# Editing a Helical Minibinder Against MraZ

The target was MraZ, a bacterial transcriptional regulator, here from Chromatiaceae. Its binding site combined hydrophobic side chains on loops and helices with several charged residues, and faced both helices of a 71-residue minibinder.

Target sequence: MFRGTQLLNVDAKGRLAIPASQRSLLAEYCDSKLIVTADLQRCLIVYPEPHFAEVERKLNAMPTFAEATRVLQRILIGYATAVQPDAQGRILLSPSQRDFAGIGKQVALVGVGNRYELWDQGAWQEKLREAETFDLESLANDPATADFSL

Starting binder: SNMTPAEKRVRESRIKSEMNTLADRLVELNDEDEADGGRDGEAAARRAAEKERLGEEVVTLAAELLAVVAS

Predicted complex (target, then binder):
Amino acid sequence: MFRGTQLLNVDAKGRLAIPASQRSLLAEYCDSKLIVTADLQRCLIVYPEPHFAEVERKLNAMPTFAEATRVLQRILIGYATAVQPDAQGRILLSPSQRDFAGIGKQVALVGVGNRYELWDQGAWQEKLREAETFDLESLANDPATADFSL
Amino acid sequence: SNMTPAEKRVRESRIKSEMNTLADRLVELNDEDEADGGRDGEAAARRAAEKERLGEEVVTLAAELLAVVAS
């Protein structure tokens, strides 16, 4: 579904142009209705609106008496904005979203199956460098990676 | 605080996956409550007990997730 990485420029207003190939997929998949929000990794996530509706229902089903779950709701719901690509295929990232994710002049648009992640270009390069030095023995011993799940 | 950044990401992903599974079940229980409309009190009590148990697990995982992110 959504895959690959593309580097995109962010204009002075905080807009980025979604590549034409991805715009076609989004139009077909979700009528180009998107939600942009923040993630704890200090990146942004671009959800198809129906997918975010499911995520939001899950978050709202969690207990609200605990600080931990309230923090998650504040980040994932509180930063969320509804967007659609404009006539030039651009979407707006809010100032608070850009500040949270440290987004500068360039972002990596990363397809991760059923959604996109948006990373500042420098942060994405650091993440790729970390993956190249990752200890495969540690990964093999981690129960989470032994039970591959999406 | 002794984890590498890559190890943190793996652990974070694992915790999120578990939370997602529990949250799916919580949503299902809420949907069952709405569909039942309170007509079967014993079933409603069973769902409430399960929601409480799953909610406690979700809170524990959420606290672990925030701790991993902060480390």

All structures, and every predicted shift in binding, came from computation and were not checked by experiment. Each round modified the best design so far and was judged against it; edits always refer to binder residues.

## 1. A62R

A62R ranked far worse. The alanine, on the second helix, had rested against target A68, and with arginine no reliable binding arrangement emerged. A long, charged side chain probably could not fit this close, nonpolar contact.

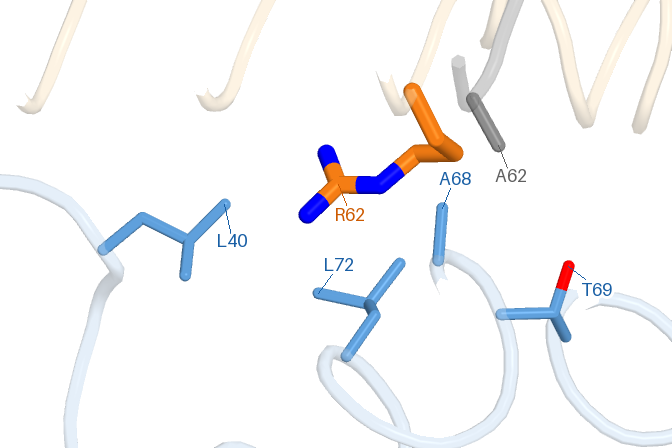
A62R near target L40, A68, T69 and L72, with the old side chain gray, the new one orange and target residues blue. Here and below, any dashes link polar atoms that lie close in one sampled model; the text goes by what most predictions agree on, which may be fewer bonds.

## 2. E12M+D24S

E12M+D24S was far inferior by the score. On the first helix, E12 had grazed target Q41, while D24 lay against target K58 and formed a salt bridge with it. The variant could not be placed with confidence. Serine cannot preserve that charge pairing, but neither edit could be blamed individually.

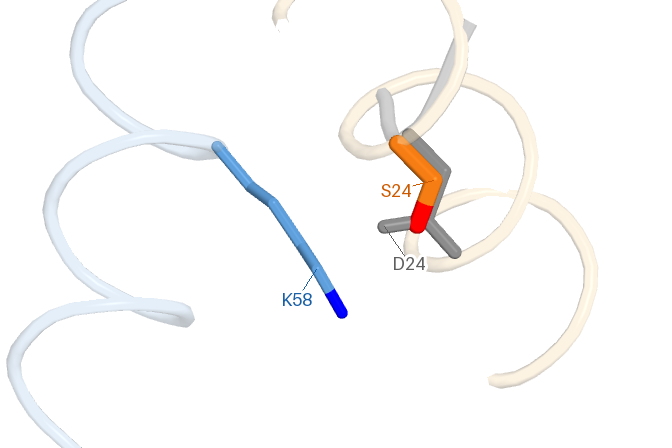
D24S beside target K58, with the variant overlaid on the earlier design's pose.

## 3. P5I+A23Q

With P5I+A23Q, the modelled interaction became much weaker. Both positions lay on the first helix, where P5 had touched target E130 and A23 target K58. The resulting complex was too uncertain to show whether replacing the rigid proline or introducing the polar glutamine mattered more.

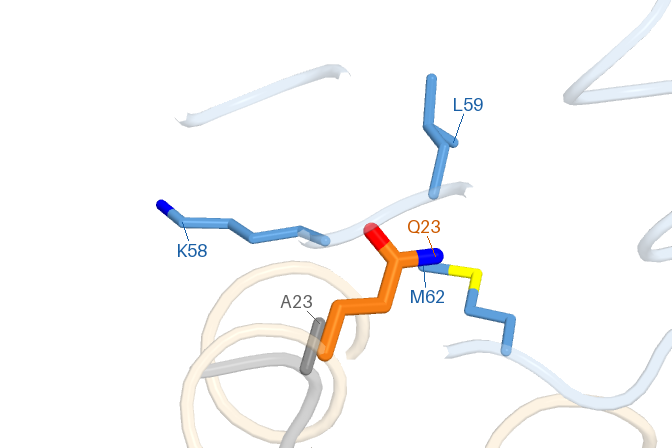
A23Q near target K58, L59 and M62, with the variant overlaid on the earlier design's pose.

## 4. M19Q+V59I

M19Q+V59I ranked far below the starting design. M19, on the first helix, had met target M62, and V59, on the second, had nestled against target loop residues P63, F65 and A66. No dependable pose was found. Added polarity at 19, added bulk at 59, or both may have disturbed this hydrophobic patch.

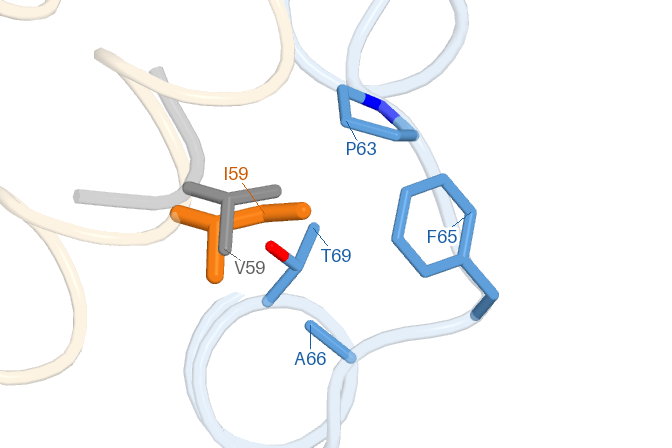
V59I beside target P63, F65, A66 and T69.

## 5. A6K

A6K left the ranking essentially unchanged and was not kept. Early in the first helix, lysine leaned on target F134 as alanine had, although binder V10 lost contact with that residue. This end of the interface seemed to tolerate a longer side chain without benefiting from it.

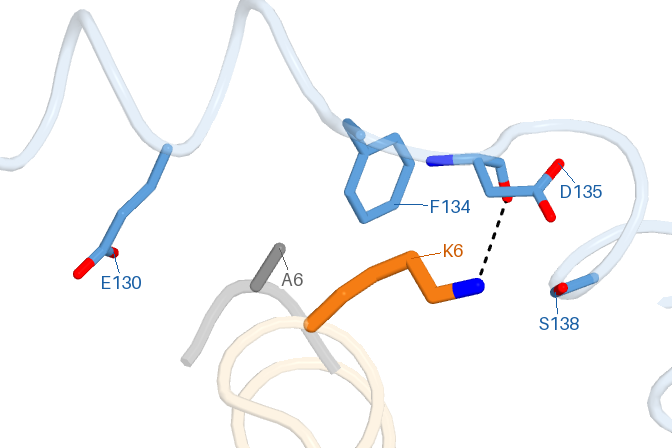
A6K near target E130, F134, D135 and S138.

## 6. N30K

N30K was about level by the score, so the starting design remained. The asparagine, late in the first helix, had only brushed target A61, and lysine found no lasting partner. The position was probably too peripheral to matter much.

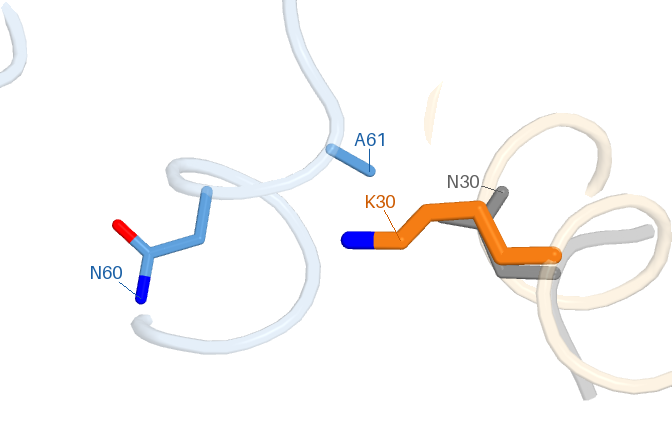
N30K near target N60 and A61.

## 7. A23L

A23L strengthened the modelled interaction and gave a new best design so far. Alanine had reached only target K58, whereas leucine also reached target M62. Bridging the hydrocarbon part of the lysine and the nonpolar methionine plausibly outweighed the contacts lost elsewhere: binder V10, M19 and L26 no longer packed against target F134, M62 and A61, respectively.

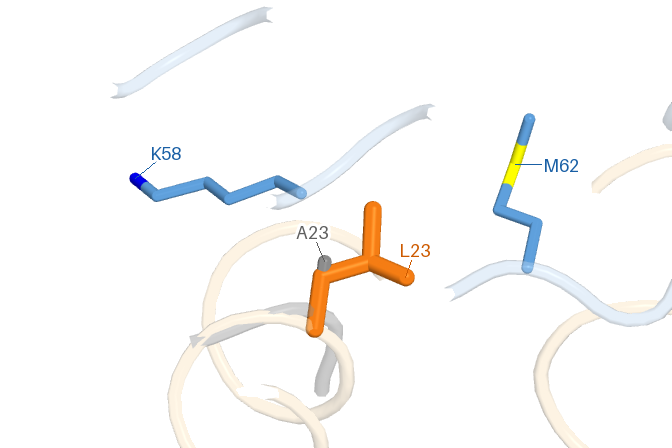
A23L beside target K58 and M62.

## 8. L66F

After L66F, the design ranked much worse. On the second helix, leucine had sat against target L40, A68 and V71; phenylalanine kept these neighbours and added target L72. The contacts alone did not explain the decline, though the rigid ring may have fitted less comfortably than leucine.

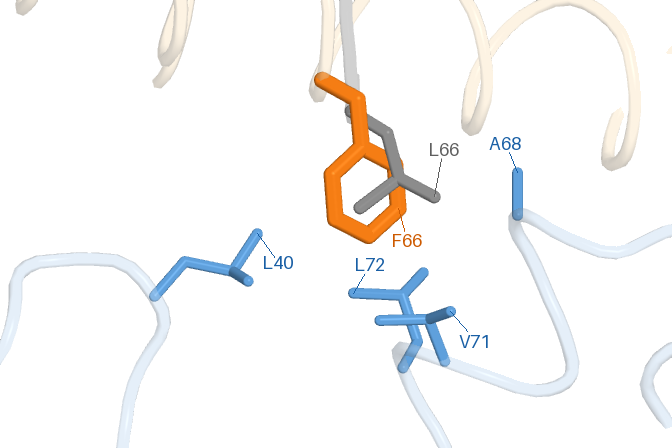
L66F among target L40, A68, V71 and L72.

## 9. E12M+V69N

E12M+V69N was superior by the score, and both edits were carried forward. Where glutamate had skimmed target Q41, methionine settled against it and target L40. Near the end of the second helix, asparagine retained valine's contact with L40. Better nonpolar coverage of that leucine was a plausible cause, but the edits were not separated. E12M had also appeared in round 2, so its value could depend on the surrounding sequence.

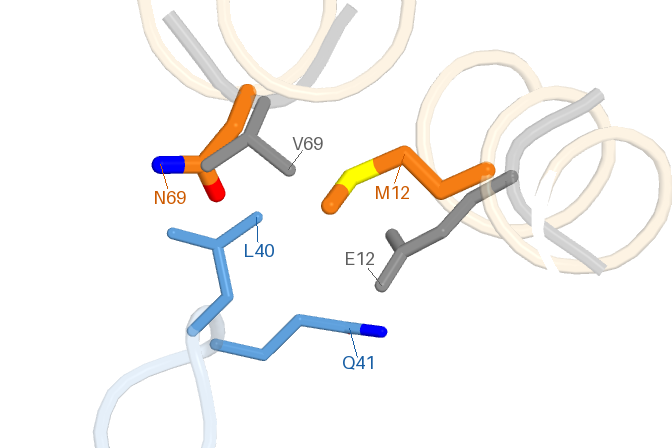
E12M+V69N beside target L40 and Q41.

## 10. L23V

L23V weakened the modelled interaction, and leucine stayed. Valine still touched target K58 and M62, and binder L26 regained target A61. The shorter side chain presumably filled the space between K58 and M62 less well.

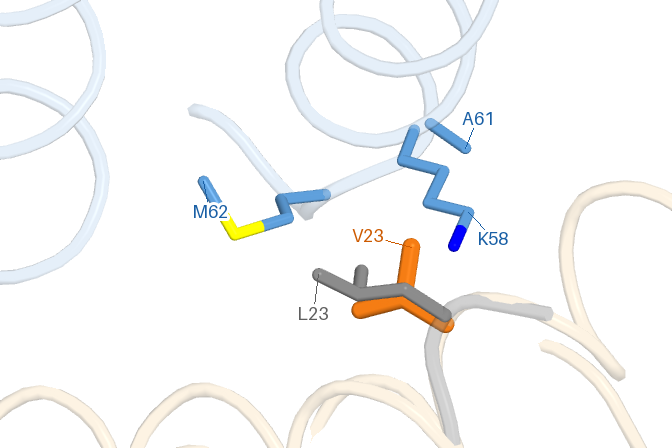
L23V near target K58, A61 and M62.

## 11. D24T

D24T ranked better and joined the best design so far. Aspartate's salt bridge with target K58 gave way to a glancing threonine contact, and binder M12 drew away from target Q41. These losses did not account for the gain. They did suggest that the salt bridge was dispensable in this design, and that its loss alone might not explain round 2.

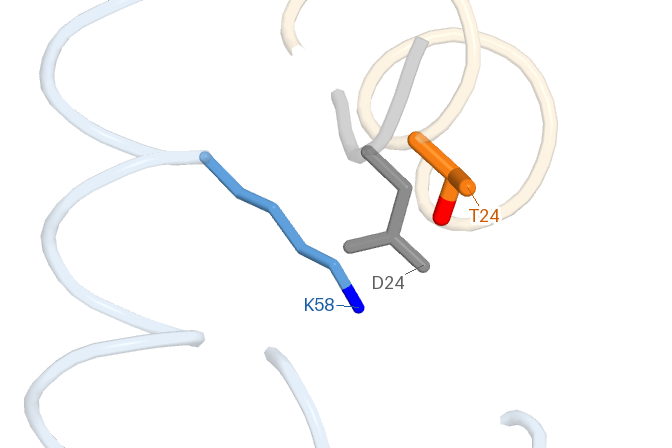
D24T beside target K58.

## 12. S13A+L26W

The modelled interaction was far weaker with S13A+L26W, both on the first helix. Neither serine nor alanine at 13 engaged the target consistently, while tryptophan turned L26's faint contact with target A61 into a firmer one. The large ring may have crowded the interface, although an indirect effect of S13A could not be excluded.

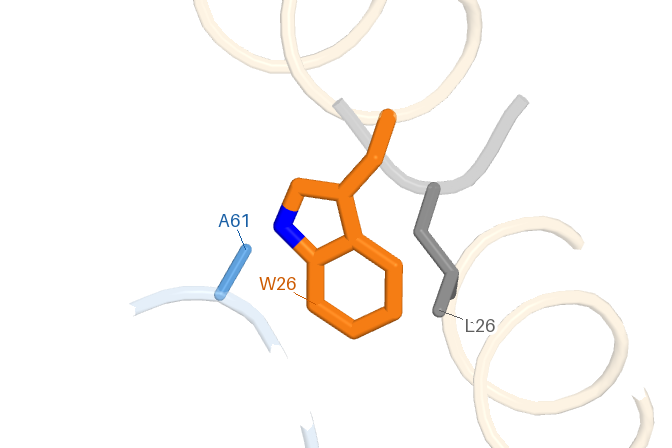
L26W beside target A61.

## 13. L23I

L23I proved inferior by the score. Isoleucine met target K58 and M62, just as leucine did. Because the two are the same size, shape was the likelier cause: like valine, isoleucine branches next to the backbone, which changes its packing and suits a helix less well.

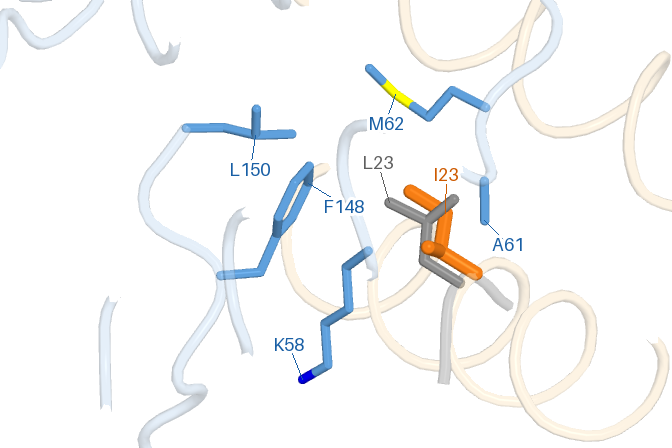
L23I near target K58, A61, M62, F148 and L150.

## 14. E7F

E7F made no appreciable difference to the ranking and was not retained. Like the glutamate before it, this first-helix phenylalanine only grazed target F134, while binder M12 recovered target Q41. The two aromatic rings apparently never came together closely enough to help.

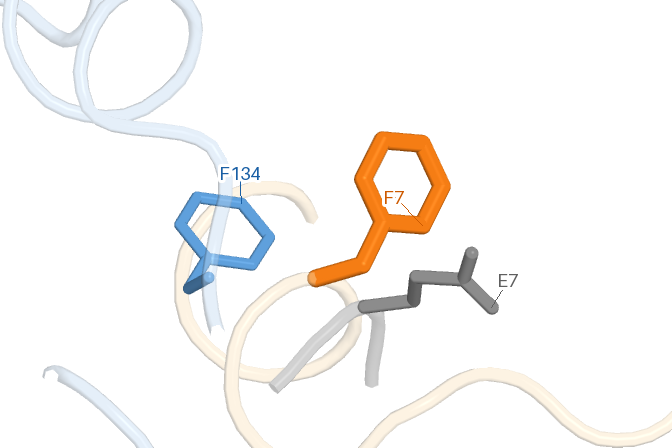
E7F near target F134.

## 15. L23Y+V59E

L23Y+V59E ranked worse than the best design so far. Tyrosine kept target K58 and M62 and added target L59. Glutamate gave up valine's contacts with target P63 and F65, lying instead along target A66, E67 and A68. It formed hydrogen bonds to the backbone of target E67, A68 and T69, and to the T69 side chain. Binder E7, M12 and L66 also gained packing against target F134, Q41 and L72, respectively.

These additions may not have repaid the lost hydrophobic contacts and the cost of removing water from a charged group. Tyrosine's bulk could equally have been responsible.

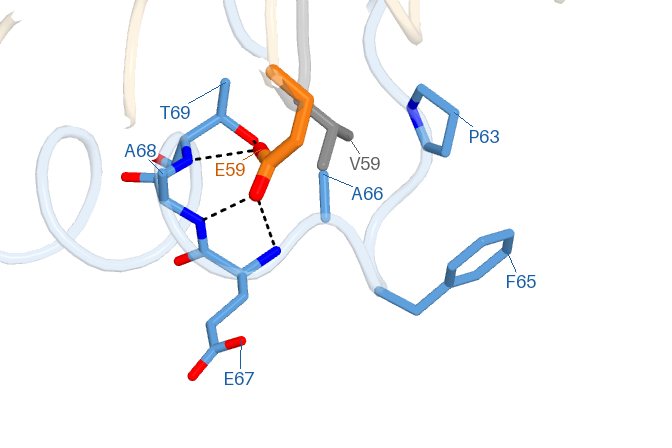
V59E beside target P63, F65, A66, E67, A68 and T69.

## 16. D31N

D31N made the modelled interaction much weaker. Aspartate, late in the first helix, had formed a salt bridge with target R57, and the asparagine variant had no convincing placement on the target. Since this edit removed the charge while barely altering size, the charge pairing was probably an important anchor.

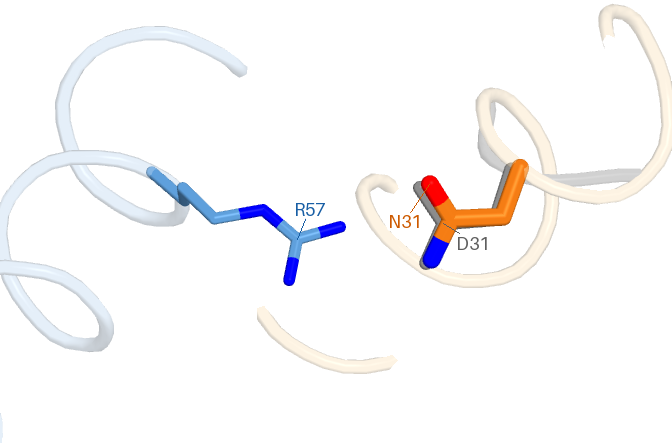
D31N beside target R57, with the variant overlaid on the earlier design's pose.

## The final design and what the target favored

The best design overall was E12M+A23L+D24T+V69N, reached in round 11. It ranked far better than the starting binder, and its interface was predicted with confidence.

Final binder: SNMTPAEKRVRMSRIKSEMNTLLTRLVELNDEDEADGGRDGEAAARRAAEKERLGEEVVTLAAELLAVNAS

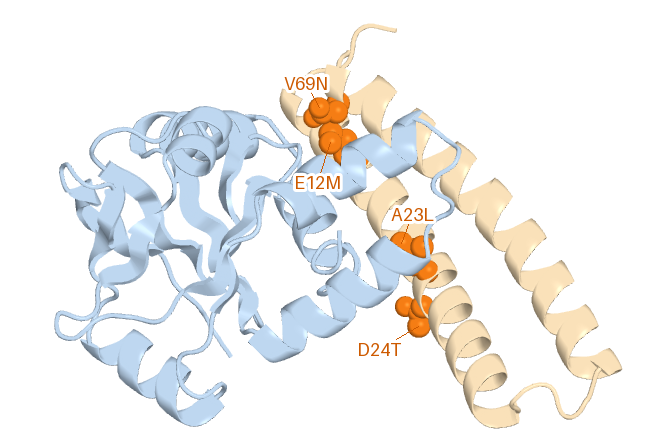
The final complex, with the target pale blue, the binder pale orange and side chains that differ from the start as orange spheres.

The predictions favored a closely fitted hydrophobic centre. Leucine at binder position 23, spanning target K58 and M62, outperformed alanine, valine and isoleucine. On the second helix, a small residue at 62 and leucine at 66 suited the surface around target A68, while V59 covered the P63, F65 and A66 loop, though it was never edited alone. Binder M12, L65, L66 and N69 surrounded target L40, with M12 and N69 supported only as a pair.

Among the charges, the predictions favored keeping binder D31 opposite target R57, whereas neutral threonine was preferred to aspartate at 24. Salt bridges from binder R9 to target E130 and binder K16 to target D39 remained in the final design but were untested. The edits at 6, 7 and 30 offered little.

The predictions argued against arginine at 62, phenylalanine at 66 and neutralizing D31, and less conclusively against tryptophan at 26, glutamine or tyrosine at 23, and replacing V59. Fit and well-placed charge appeared to count for more than simply adding contacts.